Researcher: The surface this binder covers is mostly helical, a patch of methionines and other nonpolar side chains with several acidic residues alongside. It belongs to a carrier domain-containing protein from Actinomycetes, and the sequence may be just one domain of it.

Target: MSADLSTIDDAVRDNLSRVLSKPVDPADFDPDRDLAEGYGLTSMQKVMFLMSACDDTGVALETFTEPDVAAMKTLRDVTDALAGAVAG

Starting minibinder, 92 residues: SRTYIYIRVGGEHYIFVLKKKSKETLERIVRALSKIIAFLYFNLKGEFGKKIVGVTIKEIKKLSPNTRSFILNLILEDGEIREKSVEIEYIN

How should I read the comparisons between its variants?

Modeller: Every structure and binding outcome here is a computational prediction, not a measurement. Each step is compared with the baseline, the best design up to that point.

Researcher: Take I15S first. The binder's Ile15, on strand 2, only grazes target Met48. What happens?

Modeller: Predicted affinity is about the same, so the baseline stays. Ser15 also grazes Met48, which suggests that the larger side chain contributes little to the interface.

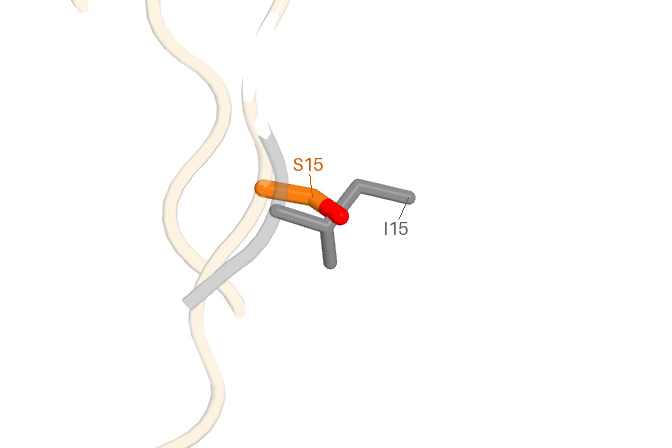
Close-up of I15S, with the old side chain gray and the new one orange; target residues, blue in other close-ups, are too distant to be drawn. Throughout, dashed lines are the polar contacts of just the one model drawn; the description keeps to bonds found in a majority of the models.

Researcher: On the same strand, Lys19 rests against target Asp55, hydrogen-bonds to it through the binder's backbone, and forms a salt bridge with target Asp56. What does K19I do?

Modeller: It is expected to reduce affinity greatly and is dropped. The variant cannot be placed reliably on the target. Isoleucine has no charge to pair with these aspartates, which may be part of the reason.

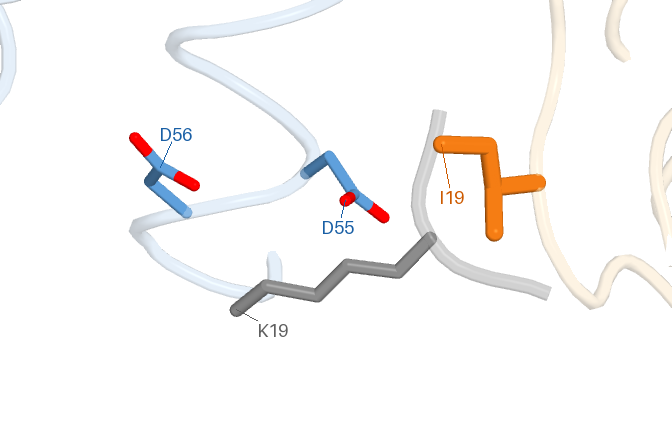
K19I with target Asp55 and Asp56.

Researcher: In the binder's helix 1, Lys35 lies against target Glu66. How does K35L fare?

Modeller: It is a far poorer predicted binder, so lysine stays. No dependable binding arrangement emerges. A purely nonpolar side chain is probably a worse neighbour for glutamate than a long, positively charged one.

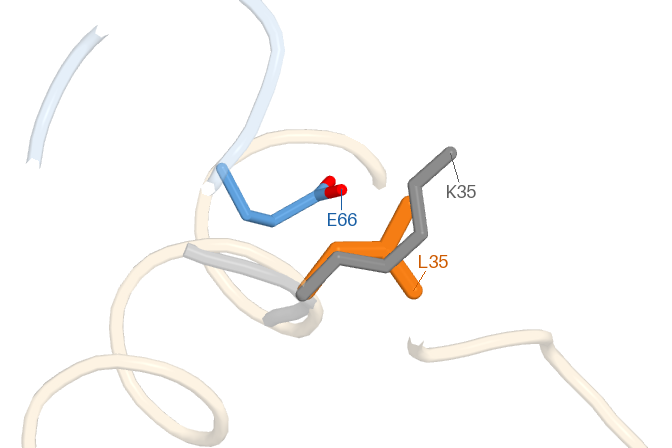
K35L laid onto the baseline's pose, with target Glu66.

Researcher: A turn further along, Phe39 contacts target Glu66 and Pro67. What about F39I?

Modeller: A large reduction in affinity is expected, and the substitution is set aside. The binder's placement becomes uncertain. Aromatic rings often stack well on proline, and a shorter, branched isoleucine may be unable to supply that flat surface.

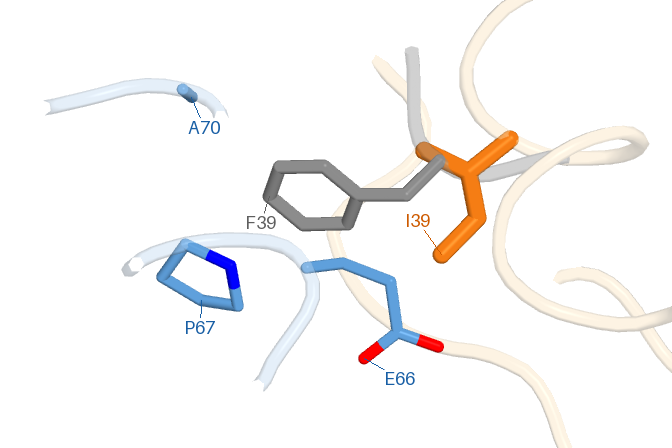
F39I with target Glu66, Pro67 and Ala70.

Researcher: Back on strand 2, Val17 brushes target Ser52. What comes of V17T?

Modeller: Expected affinity hardly moves, and valine remains. Thr17 makes no consistent contact with the target, but there is apparently little to lose here, and threonine preserves the branched shape that suits a strand.

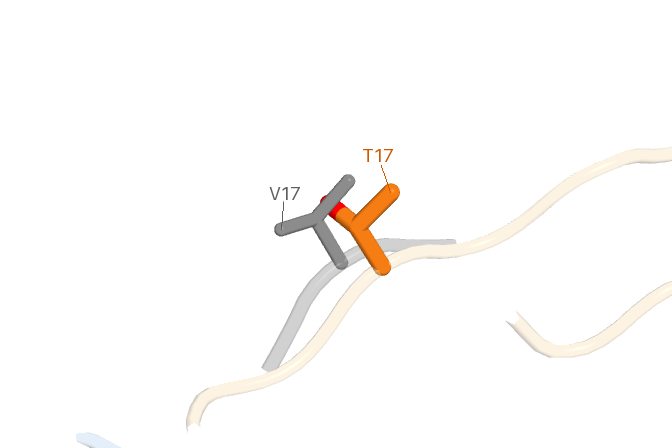
V17T, with no target residue near enough to be drawn.

Researcher: K35R changes the helix 1 lysine that sits against target Glu66. How does that compare?

Modeller: It is an equivalent predicted binder, so the starting design is still the baseline. Arg35 keeps the Glu66 contact and adds a salt bridge to it, while the bridge from binder Lys19 to target Asp56 disappears. Set beside leucine, this suggests that the position needs length and positive charge.

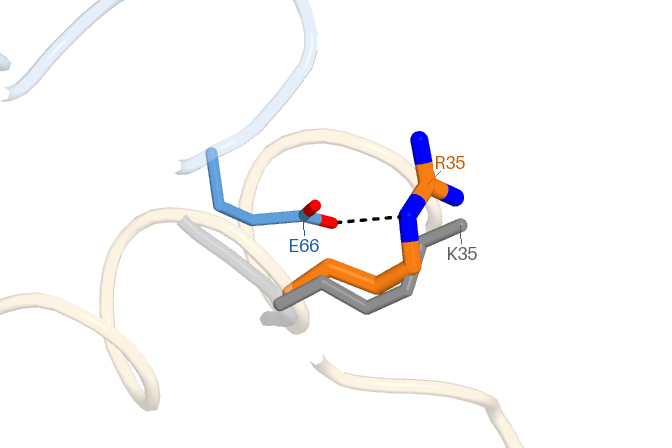
K35R beside target Glu66.

Researcher: On strand 1, Ile5 has only marginal contact with target Met51. What is the effect of I5L?

Modeller: This substitution is expected to enhance affinity and enters the baseline. Leu5 still only skims Met51. Elsewhere, binder Phe16 gains contact with target Met44 and binder Ile36 with target Val47, while binder Ala32 loses target Leu61. The benefit may be indirect, arising from a small adjustment in the binder's own packing.

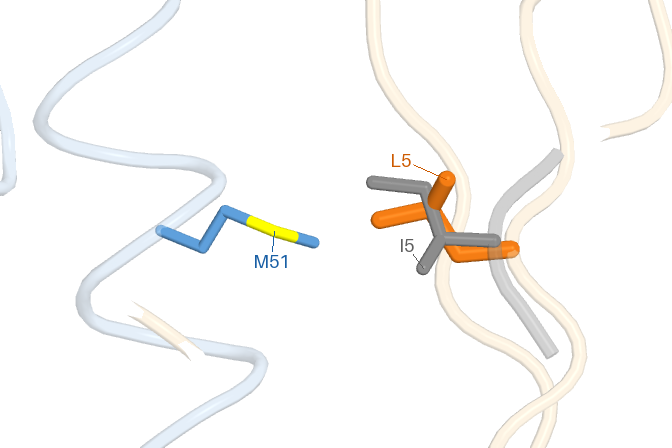
I5L near target Met51.

Researcher: Ile36, in helix 1, now nestles against target Val47, Leu61 and Val69. What does I36Y give?

Modeller: A much poorer predicted binder, which is not kept. Tyr36 retains those neighbours, reaches target Phe64 and Glu66, and hydrogen-bonds to the backbone of Leu61 and Phe64. However, binder Lys19 loses its contact and backbone hydrogen bond with target Asp55, and binder Leu33 separates from target Leu61. The bulky ring may wedge the rest of the interface apart, outweighing its local gains.

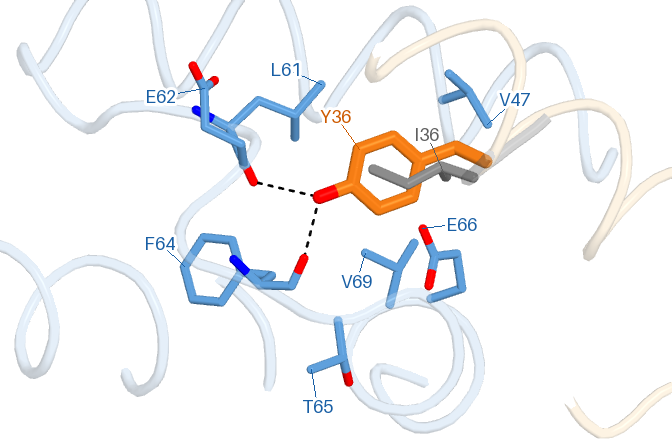
I36Y among target Val47, Leu61, Glu62, Phe64, Thr65, Glu66 and Val69.

Researcher: The binder's Ile60, on strand 3, has no lasting contact with the target. And I60E?

Modeller: It is expected to reduce affinity sharply, so isoleucine stays. Glu60 does not engage the target either, and binder Ile36 loses target Val47. Those contacts hardly explain so large an effect; the charge might disturb the binder's own fold.

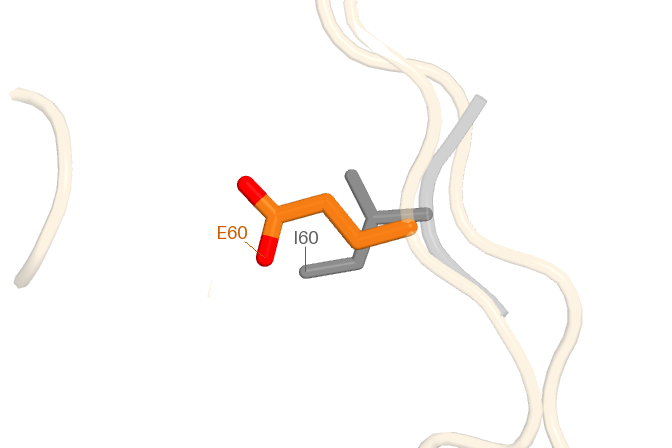
I60E, with no target residue within drawing range.

Researcher: What about K35G, at the binder lysine next to target Glu66?

Modeller: That variant is a far poorer predicted binder and is discarded. Its position on the target is unresolved. Glycine removes the long, charged side chain shared by lysine and arginine, and it also tends to destabilize helices. Either could contribute.

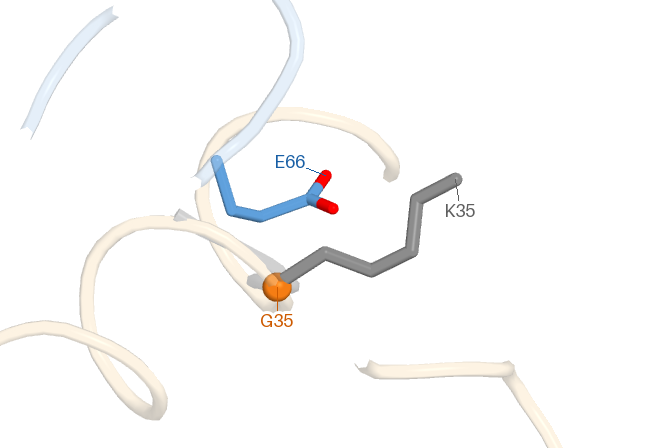
K35G superimposed on the baseline's pose, with target Glu66.

Researcher: K19P replaces the strand 2 lysine that engages target Asp55 and Asp56. What is predicted?

Modeller: Greatly reduced affinity, so Lys19 is retained. There is no trustworthy arrangement from which to read contacts. Like isoleucine, proline removes the charge. It also lacks a backbone amide hydrogen and fits strands poorly, so it could disrupt the backbone hydrogen bond to Asp55.

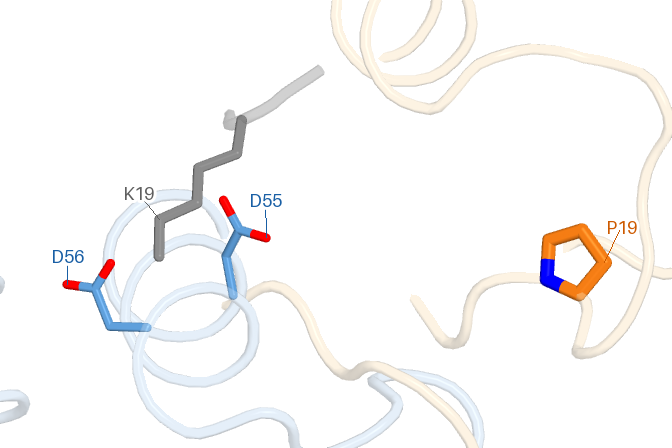
K19P laid over the baseline's pose, with target Asp55 and Asp56.

Researcher: Leu33, in helix 1, touches target Met51 and Leu61. How does L33I turn out?

Modeller: It is a poorer predicted binder, and leucine stays. Ile33 keeps Met51 but misses Leu61, and binder Ile36 loses target Val47. The two side chains are the same size, so branching closer to the backbone probably fits this nonpolar patch less well.

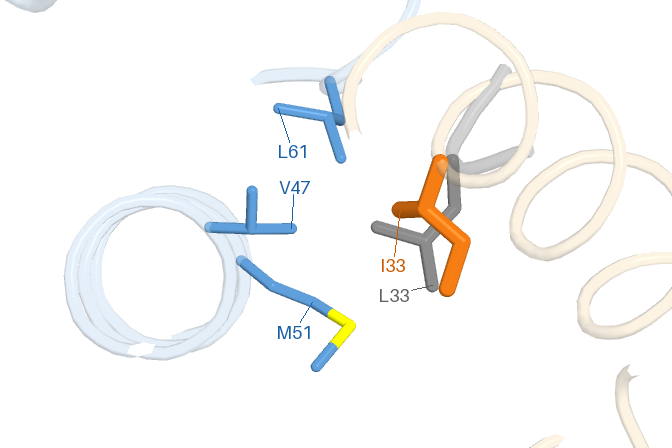
L33I with target Val47, Met51 and Leu61.

Researcher: On strand 2, Phe16 spans target Met44, Val47, Met48 and Met51. What follows from F16L?

Modeller: The result is a better predicted binder, and F16L joins I5L in the baseline. Leu16 contacts only Met48 and Met51, but binder Tyr14 now reaches target Met48, binder Ile29 meets target Met51, and binder Leu40 makes a backbone hydrogen bond to target Ser43. Binder Lys19 loses its bridge to target Asp56, and binder Ile36 its contact with target Val47. A smaller side chain plausibly lets the surrounding residues settle closer to the methionines.

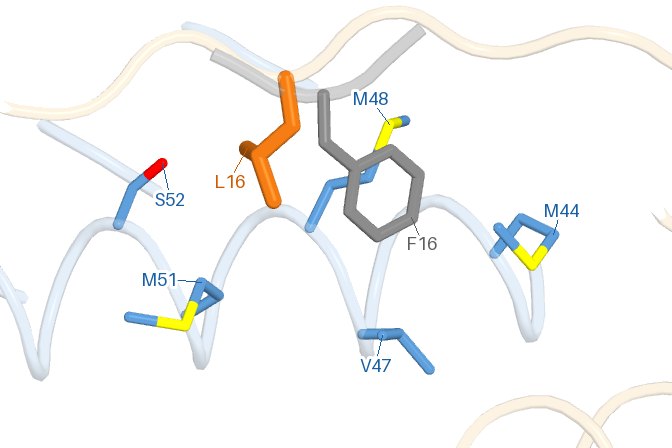
F16L among target Met44, Val47, Met48, Met51 and Ser52.

Researcher: Further along that strand, Leu18 leans on target Met51 and Asp55. What does L18I do?

Modeller: Predicted affinity is essentially unchanged, and the baseline keeps leucine. Ile18 touches the same residues. This strand position seems more tolerant of altered branching than position 33 in the binder's helix.

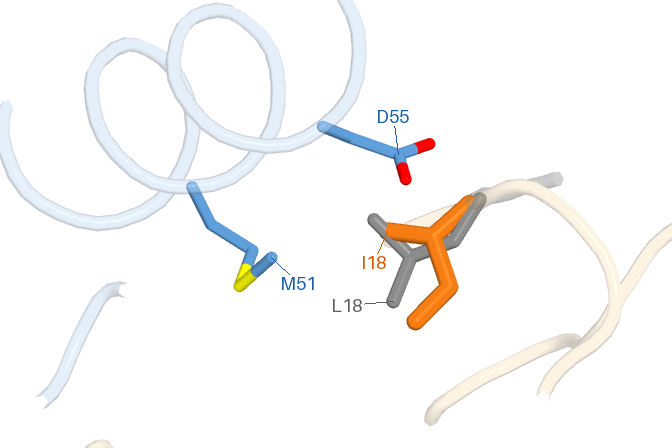
L18I with target Met51 and Asp55.

Researcher: The binder's Leu44, in helix 1, makes glancing contact with target Ser43. How about L44E?

Modeller: It is expected to enhance affinity and is carried forward with I5L and F16L. Glu44 sits against target Thr42 and Ser43, hydrogen-bonding to both the side chain and the backbone of Ser43. A carboxylate can accept hydrogen bonds where leucine cannot, which likely suits this polar spot at the start of a target helix.

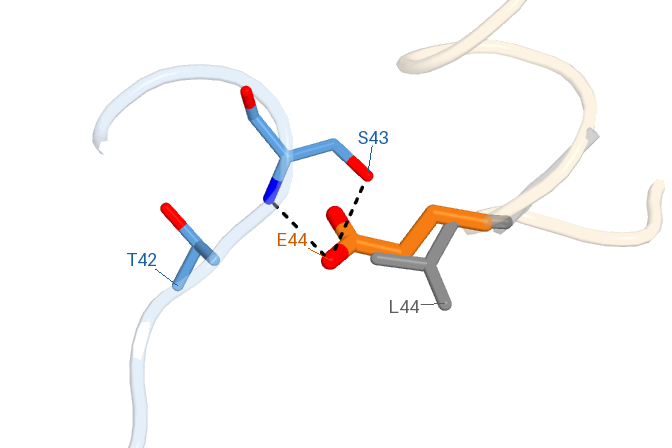
L44E beside target Thr42 and Ser43.

Researcher: Arg28, earlier in helix 1, forms a salt bridge with target Glu62. What happens with R28K?

Modeller: No appreciable change in affinity is expected, so arginine remains. Lys28 scarcely reaches Glu62. Binder Ala32 regains target Leu61, while binder Glu44 loses target Thr42. Either the salt bridge contributes little, or the altered packing compensates for it.

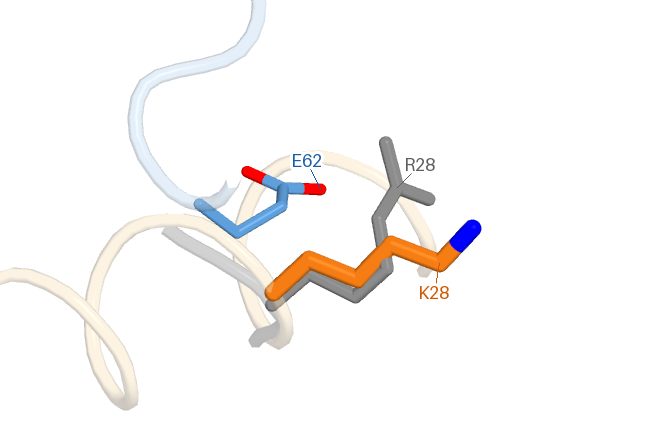
R28K near target Glu62.

Researcher: I15R changes the strand 2 isoleucine at the fringe of target Met48. How does that step go?

Modeller: It gives a comparable predicted binder and is not adopted. Arg15 is just as peripheral to Met48, and binder Glu44 loses its contact with target Thr42. With serine and arginine both tolerated, the side chain here appears to matter little for binding.

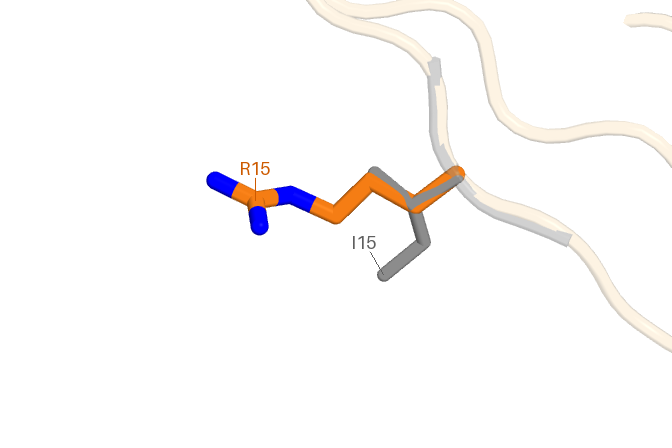
I15R, with no target residue close enough to appear.

Researcher: Lys20, in a binder loop, makes no persistent contact with the target. What about K20I?

Modeller: Expected affinity stays level, and the baseline stands. Ile20 also has no stable target partner. That probably explains why the same exchange is tolerated here yet costly at neighbouring Lys19, which faces the target's aspartates.

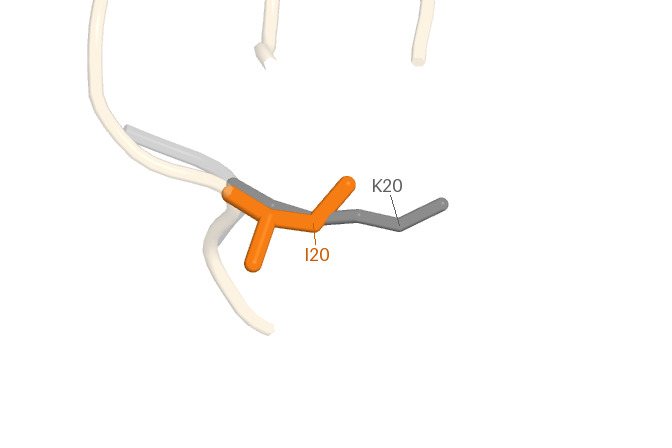
K20I, with no target residue nearby to draw.

Researcher: Which design ranks highest overall?

Modeller: The one carrying I5L/F16L/L44E. It is a far better predicted binder than the starting design, and its interface is modelled with confidence.

Its sequence: SRTYLYIRVGGEHYILVLKKKSKETLERIVRALSKIIAFLYFNEKGEFGKKIVGVTIKEIKKLSPNTRSFILNLILEDGEIREKSVEIEYIN

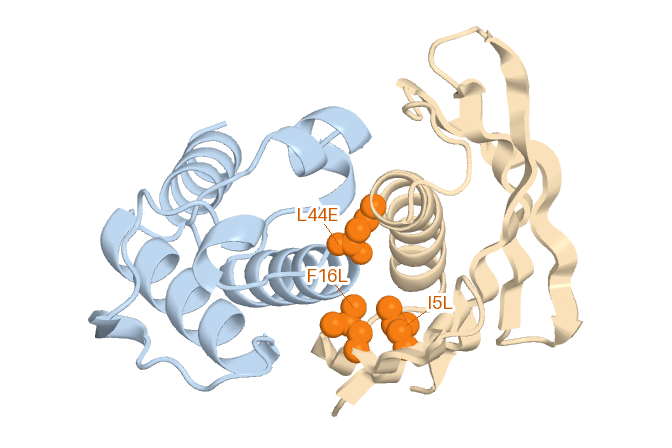
The whole final complex, with the target pale blue, the binder pale orange and the side chains that differ from the start as orange spheres.

Researcher: So what does this target want from a binder?

Modeller: The predictions favor a closely fitted nonpolar centre. On the binder's strand 2, Tyr14, Leu16 and Leu18 together cover target Met44, Met48 and Met51. From helix 1, Leu33, Ile36, Ile37 and Leu40 extend that cover over target Val47, Leu61, Val69 and Ala70, while aromatic Phe39 meets target Pro67. Shape matters: leucine is preferred to phenylalanine at binder position 16, and to isoleucine at positions 5 and 33.

Around that centre, they favor complementary polar groups: binder Lys19 at target Asp55, lysine or arginine at binder position 35 beside target Glu66, and binder Glu44 accepting hydrogen bonds from target Ser43. Binder positions 15, 17, 18, 20 and 28 tolerate the substitutions tried.

The changes to avoid in the binder, by these predictions, are isoleucine or proline at 19, leucine or glycine at 35, a bulky tyrosine at 36, isoleucine in place of the ring at 39, and glutamate at 60, even though that position has no lasting contact with the target.